# Designing a minibinder for an Acidimicrobiales methyltransferase

The target is a methyltransferase from Acidimicrobiales, or possibly one domain of it. The site spans a helical face and a neighbouring strand and turn.

Target sequence: MTATLATDRGVFSAGQVDTGSRLLLISGPPPVVGDRVIVDVGAGYGPIAVTLAKKNPGATIWAVEVNPRARQLCERNAIALGLTNVRVVTPEEFPENLTVDRIWSNPPIRIGKAPLRELLSSWLTRLAPAGSAHLVVQKNLGADSLAKWLIAEGYGVERRAAQKGFRILDVKPKAEL

Starting binder, 73 residues: NDDDDDDEDGPKGLSPAERRIDIEQGIRDIARYDPEAAALIRRLVANGASLNEIEDAIAAIIDSPKFFDKLIQ

The two are predicted to dock like this:
């Protein structure tokens, strides 16, 4: 199976980057100098993670994925691209007390509202005070509802338009207690 | 009650006004990586291309290997 995302036969193939992940990469914020820990939640075969790793050579990109075949593909993609700063892990393998500078996610909306909120809470609470999260969600699949919930939980949230009815949610950590 | 707001945008897709907002943001995003590609899309807009034509042209750019190479630089 072909491992590279950017160079797969010079055209997109069966491993093509899905629309949401592509739009997040296009519309997401530029690299921040000094970022050390960046997490791709639900990395899949790694399109977001490997792109972040290339753009952020001084950071470690943690590609978090529950599906073992997806993790295997993600690791193969990182190796094929010559990236040494990608760590492909399960959620349980991520270091418990590691503070996160940036979170990027095309989150699994299909798992349902409550499990999604629980998943996002488990990661967003790890953000450093100057950190941020960047999520891509279709408007008709609950982007506004998710943004409202995050605001109610105490996060700062900016909603930005993207192509094809996708929205980017830029999330800032809760105020310090 | 926080679910009701999302359903108000309709089950199928976007209004023409919403599509125009998304198109404009897409052109701005492309311009960050490929100003010449963005200029081509803006010429289509200026020449009166349909929303479908403009959306298809944007998709062709953002799905291309060439654009992805620029994105990951």
């Amino acid at each position: 199976m072909t491992a590279t995302l950017a160079t797969d036969r010079g055209v997109f193939s069966a491993g093509q980057v899905d629309t949401g992940s592509r739009l997040l990469l296009i519309s997401g914020p530029p690299p921040v100098v000094g970022d050390r820990v960046i997490v791709d939640v639900g990395a899949g075969y790694g399109p977001i993670a490997v792109t972040l790793a290339k753009k952020n050579p001084g950071a470690t990109i943690w590609a978090v994925e529950v599906n073992p075949r997806a993790r295997q593909l993600c690791e193969r993609n990182a190796i094929a691209l010559g990236l040494t700063n990608v760590r492909v892990v399960t959620p349980e393998e991520f270091p418990e007390n590691l503070t996160v500078d940036r979170i990027w996610s095309n989150p699994p909306i299909r798992i349902g509202k409550a499990p999604l909120r629980e998943l996002l809470s488990s990661w967003l609470t790890r953000l450093a005070p100057a950190g941020s999260a960047h999520l891509v969600v279709q408007k008709n699949l609950g982007a506004d509802s998710l943004a409202k919930w995050l605001i109610a939980e105490g996060y700062g949230v900016e909603r930005r338009a993207a192509q094809k009815g996708f929205r980017i949610l830029d999330v800032k950590p809760k105020a310090e207690l | 009650n926080d679910d009701d707001d999302d359903d108000e945008d309709g089950p199928k897709g976007l209004s023409p006004a919403e599509r125009r907002i998304d198109i404009e943001q897409g052109i701005r995003d492309i311009a960050r990586y490929d100003p010449e590609a963005a200029a081509l899309i803006r010429r289509l807009v200026a020449n009166g291309a349909s929303l479908n034509e403009i959306e298809d042209a944007i998709a062709a750019i953002i799905d291309s290997p060439k654009f992805f190479d620029k994105l990951i630089q």

All structures and binding effects here come from computation, not experiment. Every mutation is in the binder, and each mutant is made from and compared with the best design so far, initially the starting binder.

## The binder's helices around the target's R22 and I26

Problem: What follows from R32→A/D63→P/P65→V, in helices 1, 3 and 4?

Solution: Predicted affinity falls sharply, and no reliable complex emerges. Originally, R32 hydrogen-bonds to the target's backbone at I26 and G28, D63 forms a salt bridge with target R22, and P65 rests on target G10 and F12. Alanine and proline cannot supply those polar side-chain contacts, but no single mutation can be blamed.

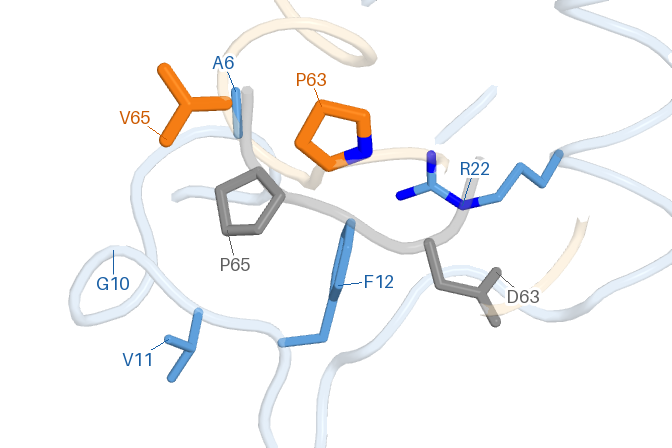
D63→P/P65→V laid onto the earlier pose near target G10, F12 and R22, with old side chains gray, new ones orange and target residues blue. Here and below, any dashes link polar atoms that lie close in one sampled model; the text goes by what most predictions agree on, which may be fewer bonds.

Problem: How does F68→H in helix 4 fare?

Solution: Predicted affinity holds steady. F68 only grazes the target around F12, V17 and R22, while the more polar histidine meets target A14 in a shifted pose. Binder Y33 gains a hydrogen bond to the backbone of target L25, but the mutation is not kept.

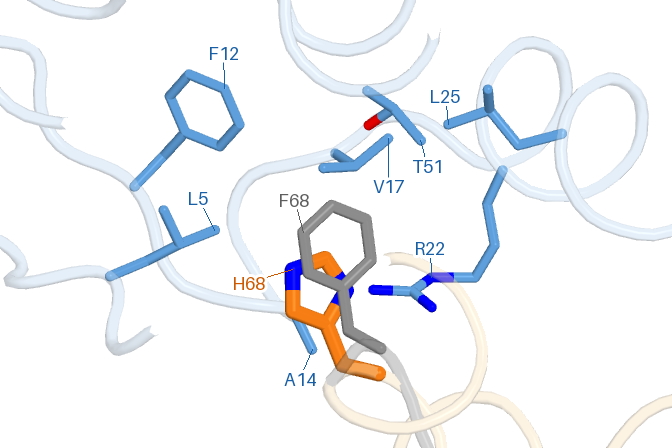
F68→H among target F12, A14, V17 and R22.

Problem: What about G26→A/R32→D in helix 1, together with D63→R?

Solution: There is a large fall in predicted affinity, with no dependable pose. G26 hardly reaches target Q163, so it has little contact to lose. The other mutations reverse charges: aspartate cannot donate R32's hydrogen bonds, and R63 may repel target R22. Their separate effects are unknown.

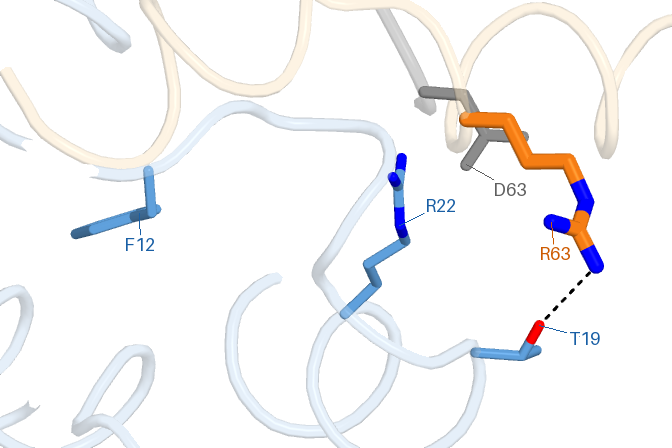
D63→R near target F12, T19 and R22.

Problem: What does I23→Q/F67→Y do, in helices 1 and 4?

Solution: Predicted affinity falls. Q23 lacks I23's backbone hydrogen bond to target Q163. Y67 still lies against target I26, as F67 does, but binder Y33 loses its packing and hydrogen bond there. New contacts from binder D6 to target K113 and S145 apparently do not compensate.

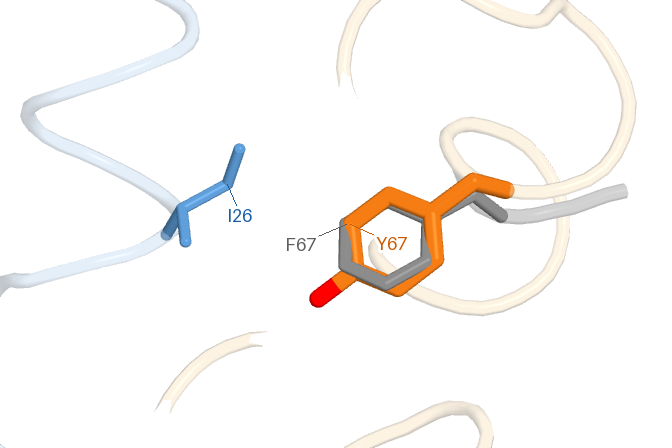
F67→Y beside target I26.

Problem: And F67→Y alone?

Solution: Predicted affinity drops steeply, and the binder finds no convincing placement. The added hydroxyl may suit the nonpolar contact with target I26 poorly. However, tyrosine keeps that contact when paired with I23→Q, and the contacts do not explain why it fares worse alone.

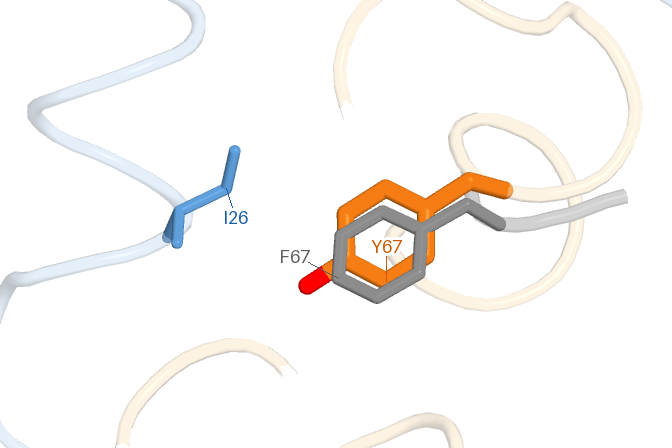
The single mutation F67→Y next to target I26.

Problem: What happens with I21→V/R32→V/F67→E?

Solution: Predicted affinity falls a long way, leaving no trustworthy pose. I21 only brushes target A161. Valine cannot make R32's side-chain hydrogen bonds, and glutamate puts a charge where F67 covers target I26. Either could be costly.

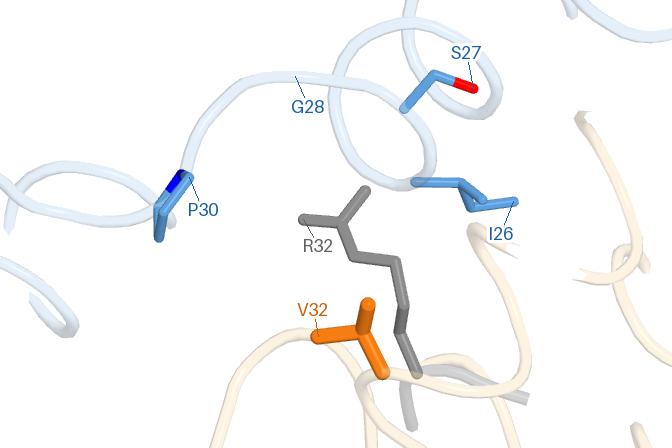
R32→V near target I26, S27, G28 and P30.

Problem: How does I23→Y/D63→L compare?

Solution: This mutant lowers predicted affinity. Y23 has no lasting target contact, so the backbone bond to target Q163 is gone. Leucine gives up D63's salt bridge and merely skims target A14, G15 and R22. Binder Y33 also loses its hydrogen bond to target I26. These polar losses plausibly add up.

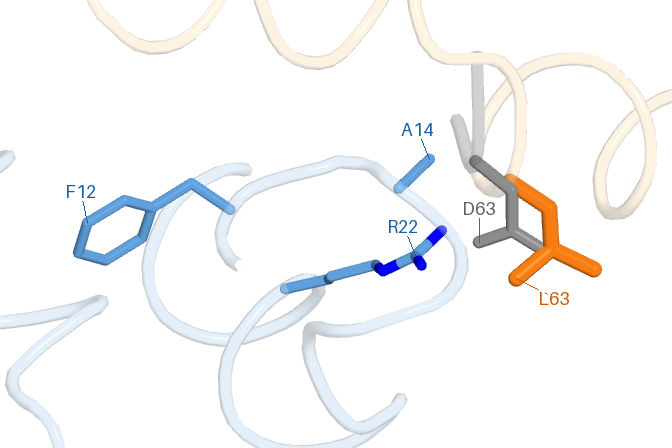
D63→L near target F12, A14 and R22.

## The target's strand and the helical face beside it

Problem: What does I58→L in helix 3 change?

Solution: Predicted affinity is essentially unchanged. Isoleucine sits against target Q163, while its isomer leucine makes only glancing contact. That packing seems to contribute little, and I58 stays.

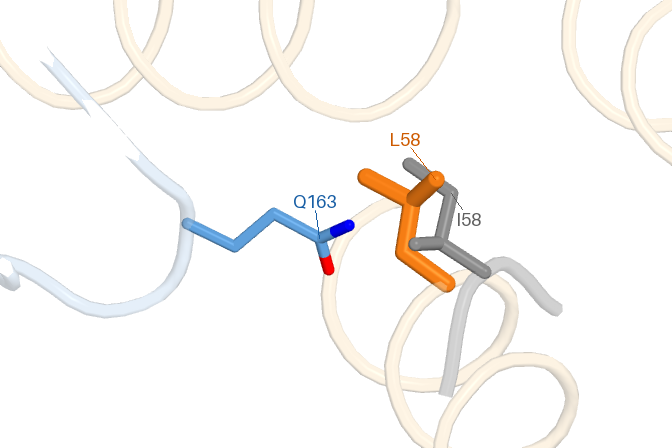
I58→L beside target Q163.

Problem: What comes of D22→T/R32→W in helix 1, with L71→D in helix 4?

Solution: A large fall in predicted affinity results, with no reliable pose. D22 ordinarily pairs with target R167, touches A162 and hydrogen-bonds to the backbone of G165, and threonine lacks its charge. Tryptophan replaces the backbone-binding R32, while aspartate brings charge to L71's place on target L25 and I26. Any of these could matter.

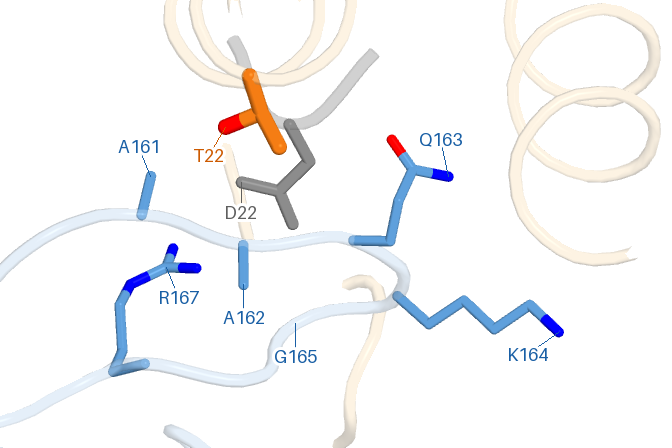
D22→T laid onto the earlier pose near target A162, G165 and R167.

Problem: What is the effect of Y33→L/I62→F/L71→W?

Solution: Predicted affinity falls heavily, and the complex cannot be placed with confidence. All three original residues lie against target I26. Leucine lacks Y33's hydrogen-bonding hydroxyl, and the new rings may crowd the patch, so hydrophobicity alone seems insufficient.

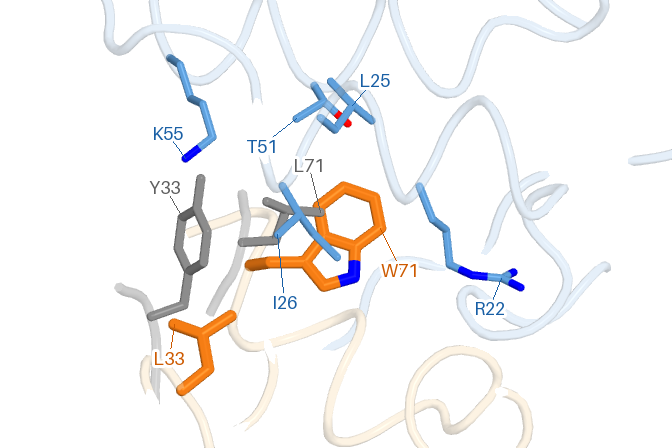
L71→W and Y33→L near target L25, I26, T51 and K55.

## The N-terminal loop and the helices flanking it

Problem: What about K12→D in the N-terminal loop, with G26→M in helix 1?

Solution: Predicted affinity rises, and this becomes the best design so far. Methionine reaches hydrophobic target L23, which glycine cannot. K12 has no steady partner, while D12 lightly touches target K139, G165 and R167, a basic area that should suit an acid.

The pose also shifts. Binder D22 switches from target R167 to R159, E55 gains a backbone hydrogen bond to target Q163, and A59 meets target K164, while Y33 leaves target I26. The credit cannot be divided, and both mutations carry forward.

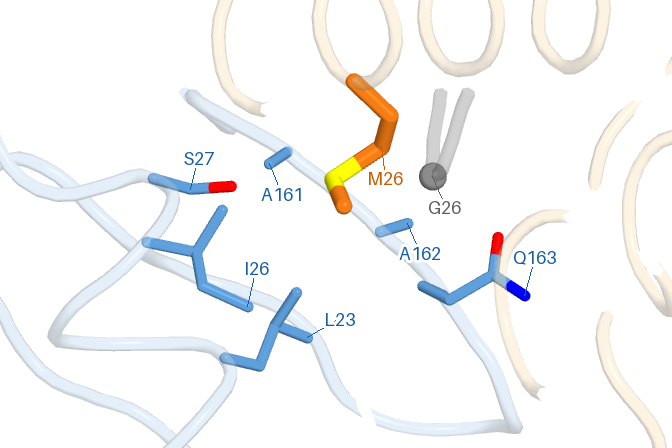
G26→M near target L23, I26 and Q163.

Problem: How does D6→E in the loop fare alongside I58→L?

Solution: Predicted affinity barely moves. D6 just grazes target S145, whereas the longer glutamate forms a salt bridge with target K148. L58 again loosens its contact with target Q163, which binder M26 and I62 now touch. An exposed salt bridge may be worth little, and neither mutation is retained.

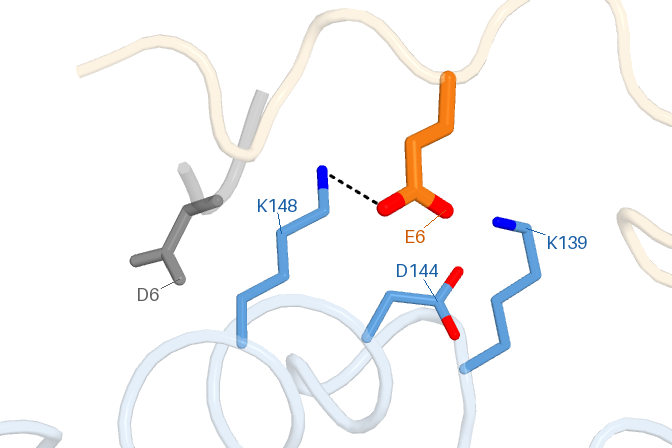
D6→E near target K139, D144 and K148, with the old binder laid onto the new pose.

Problem: What follows from F68→Y/L71→N in helix 4?

Solution: Predicted affinity falls sharply. Y68 keeps much of F68's current packing, on target A14, V17 and R22. N71, however, loses leucine's hold on target L25 and I26 and its backbone bond to K55. The pose shifts, and binder D29 trades target I26 and S27 for a salt bridge with R160. Losing the leucine is the likelier cause, though it is not tested alone.

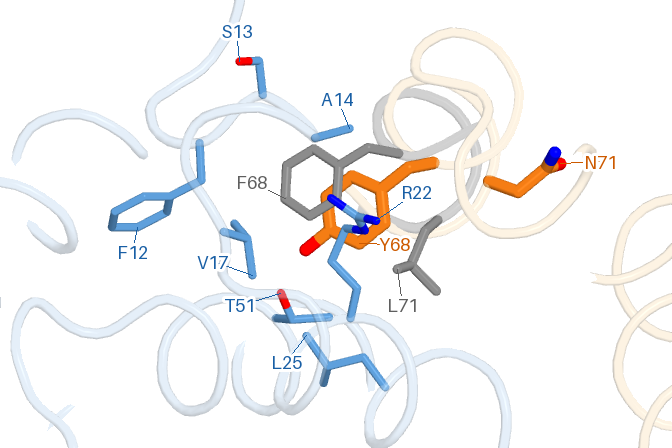
F68→Y/L71→N near target A14, V17, R22 and L25.

Problem: What does I58→V do?

Solution: Predicted affinity stays level. The smaller valine scarcely reaches target Q163, while binder Y33 returns to target I26. Position 58 appears tolerant of similar aliphatic residues, and isoleucine remains.

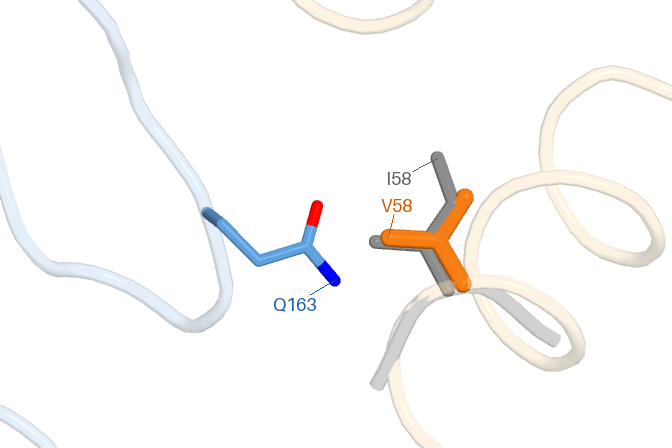
I58→V beside target Q163.

Problem: What is the effect of L14→D in the loop?

Solution: Predicted affinity rises, giving a new best design so far. Leucine merely leans on target R159 and R167, whereas aspartate forms salt bridges with them. Binder M26 gains packing on target Q163 and Y33 on I26, though A59 leaves target K164. This single mutation isolates the gain, which most likely comes from matching the arginines' charge.

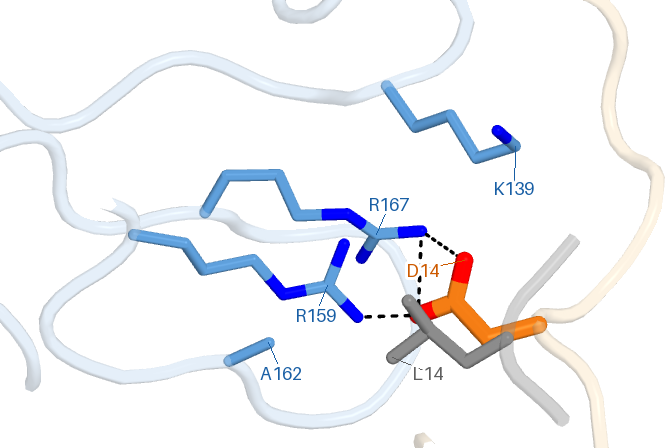
L14→D near target K139, R159 and R167.

## Helix 3 between the target's R22 and K164

Problem: How does I62→V/D63→N in helix 3, with I72→L in helix 4, compare?

Solution: The mutant raises predicted affinity, and all three mutations are kept. V62 preserves the backbone bond to target R22 and extends its packing from target I26 to R22 and L23. D63 has only faint contact with target T19 and R22 by now, while neutral N63 hydrogen-bonds to T19 and rests against it. L72 exchanges a backbone bond to target K54 for packing on T51, and binder R32 loses its bond to target G28. A closer fit of helix 3 is plausible, but no mutation is isolated.

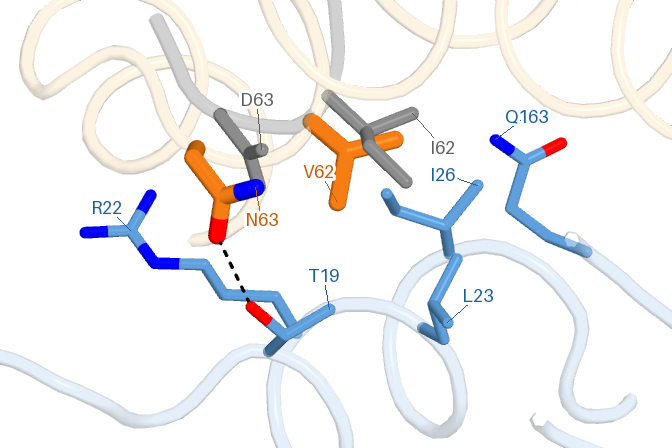
I62→V/D63→N near target T19, R22, L23 and I26.

Problem: What happens with V62→L?

Solution: The fall in predicted affinity is large. Leucine keeps the backbone bond to target R22 and the contact with I26, but swaps packing on R22 and L23 for Q163. Binder R32 regaining its bond to target G28 does not rescue it. Valine and isoleucine both branch next to the backbone, a shape this spot may prefer.

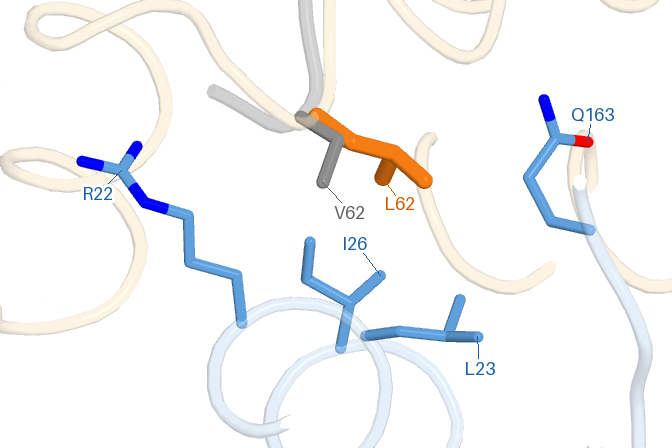
V62→L among target R22, L23, I26 and Q163.

Problem: What does A59→M in helix 3 change?

Solution: Predicted affinity is about the same. Alanine hardly meets target Q163, while methionine lies along Q163 and K164. Binder D69 gains a salt bridge with target R9, but E55 loses its backbone bond to target Q163. Gains and losses may cancel, and A59 stays.

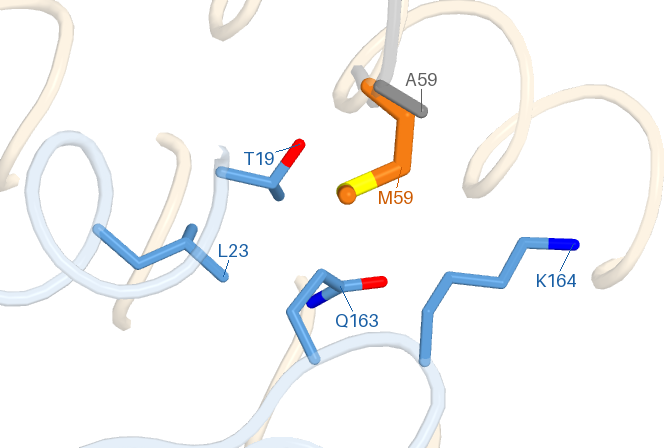
A59→M near target Q163 and K164.

## What this target wants

The best design overall carries K12→D/L14→D/G26→M/I62→V/D63→N/I72→L. Its predicted affinity is far above the starting binder's, and its interface is modelled with confidence.

Final sequence: NDDDDDDEDGPDGDSPAERRIDIEQMIRDIARYDPEAAALIRRLVANGASLNEIEDAIAAIVNSPKFFDKLLQ

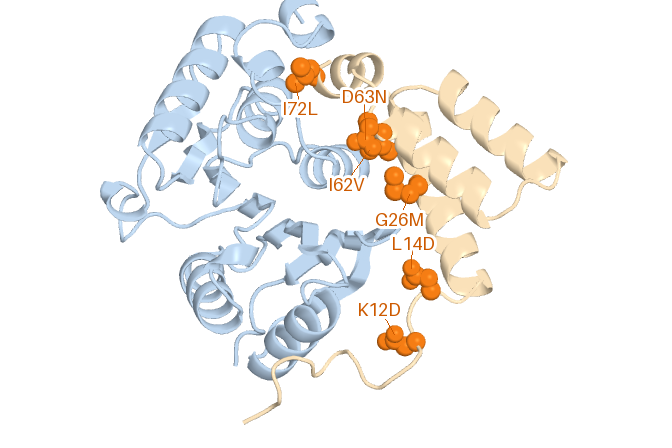
The final complex, with the target pale blue, the binder pale orange and side chains that differ from the start as orange spheres.

The predictions favor close hydrophobic cover over the target's L23, L25 and I26, supplied by binder M26, Y33, V62, F67 and L71. Position 62 does best with a compact, β-branched side chain, and position 67 with phenylalanine.

They also favor acids facing the target's basic strand and turn. In the final model, binder D14 pairs with target R167, D22 with R159, and D56 with K164, and position 14 has the most direct evidence. Along the target's helix, binder N63 hydrogen-bonds to T19 and D29 to S27, while the backbone of V62 and S64 engages R22. Aliphatic swaps at 58 and extra bulk at 59 make little predicted difference.

The models argue against leucine at 62 and tyrosine at 67. More tentatively, since these changes appear only in combinations, they disfavor polar or bulky residues at 71, charge at 67, and replacing I23 or R32.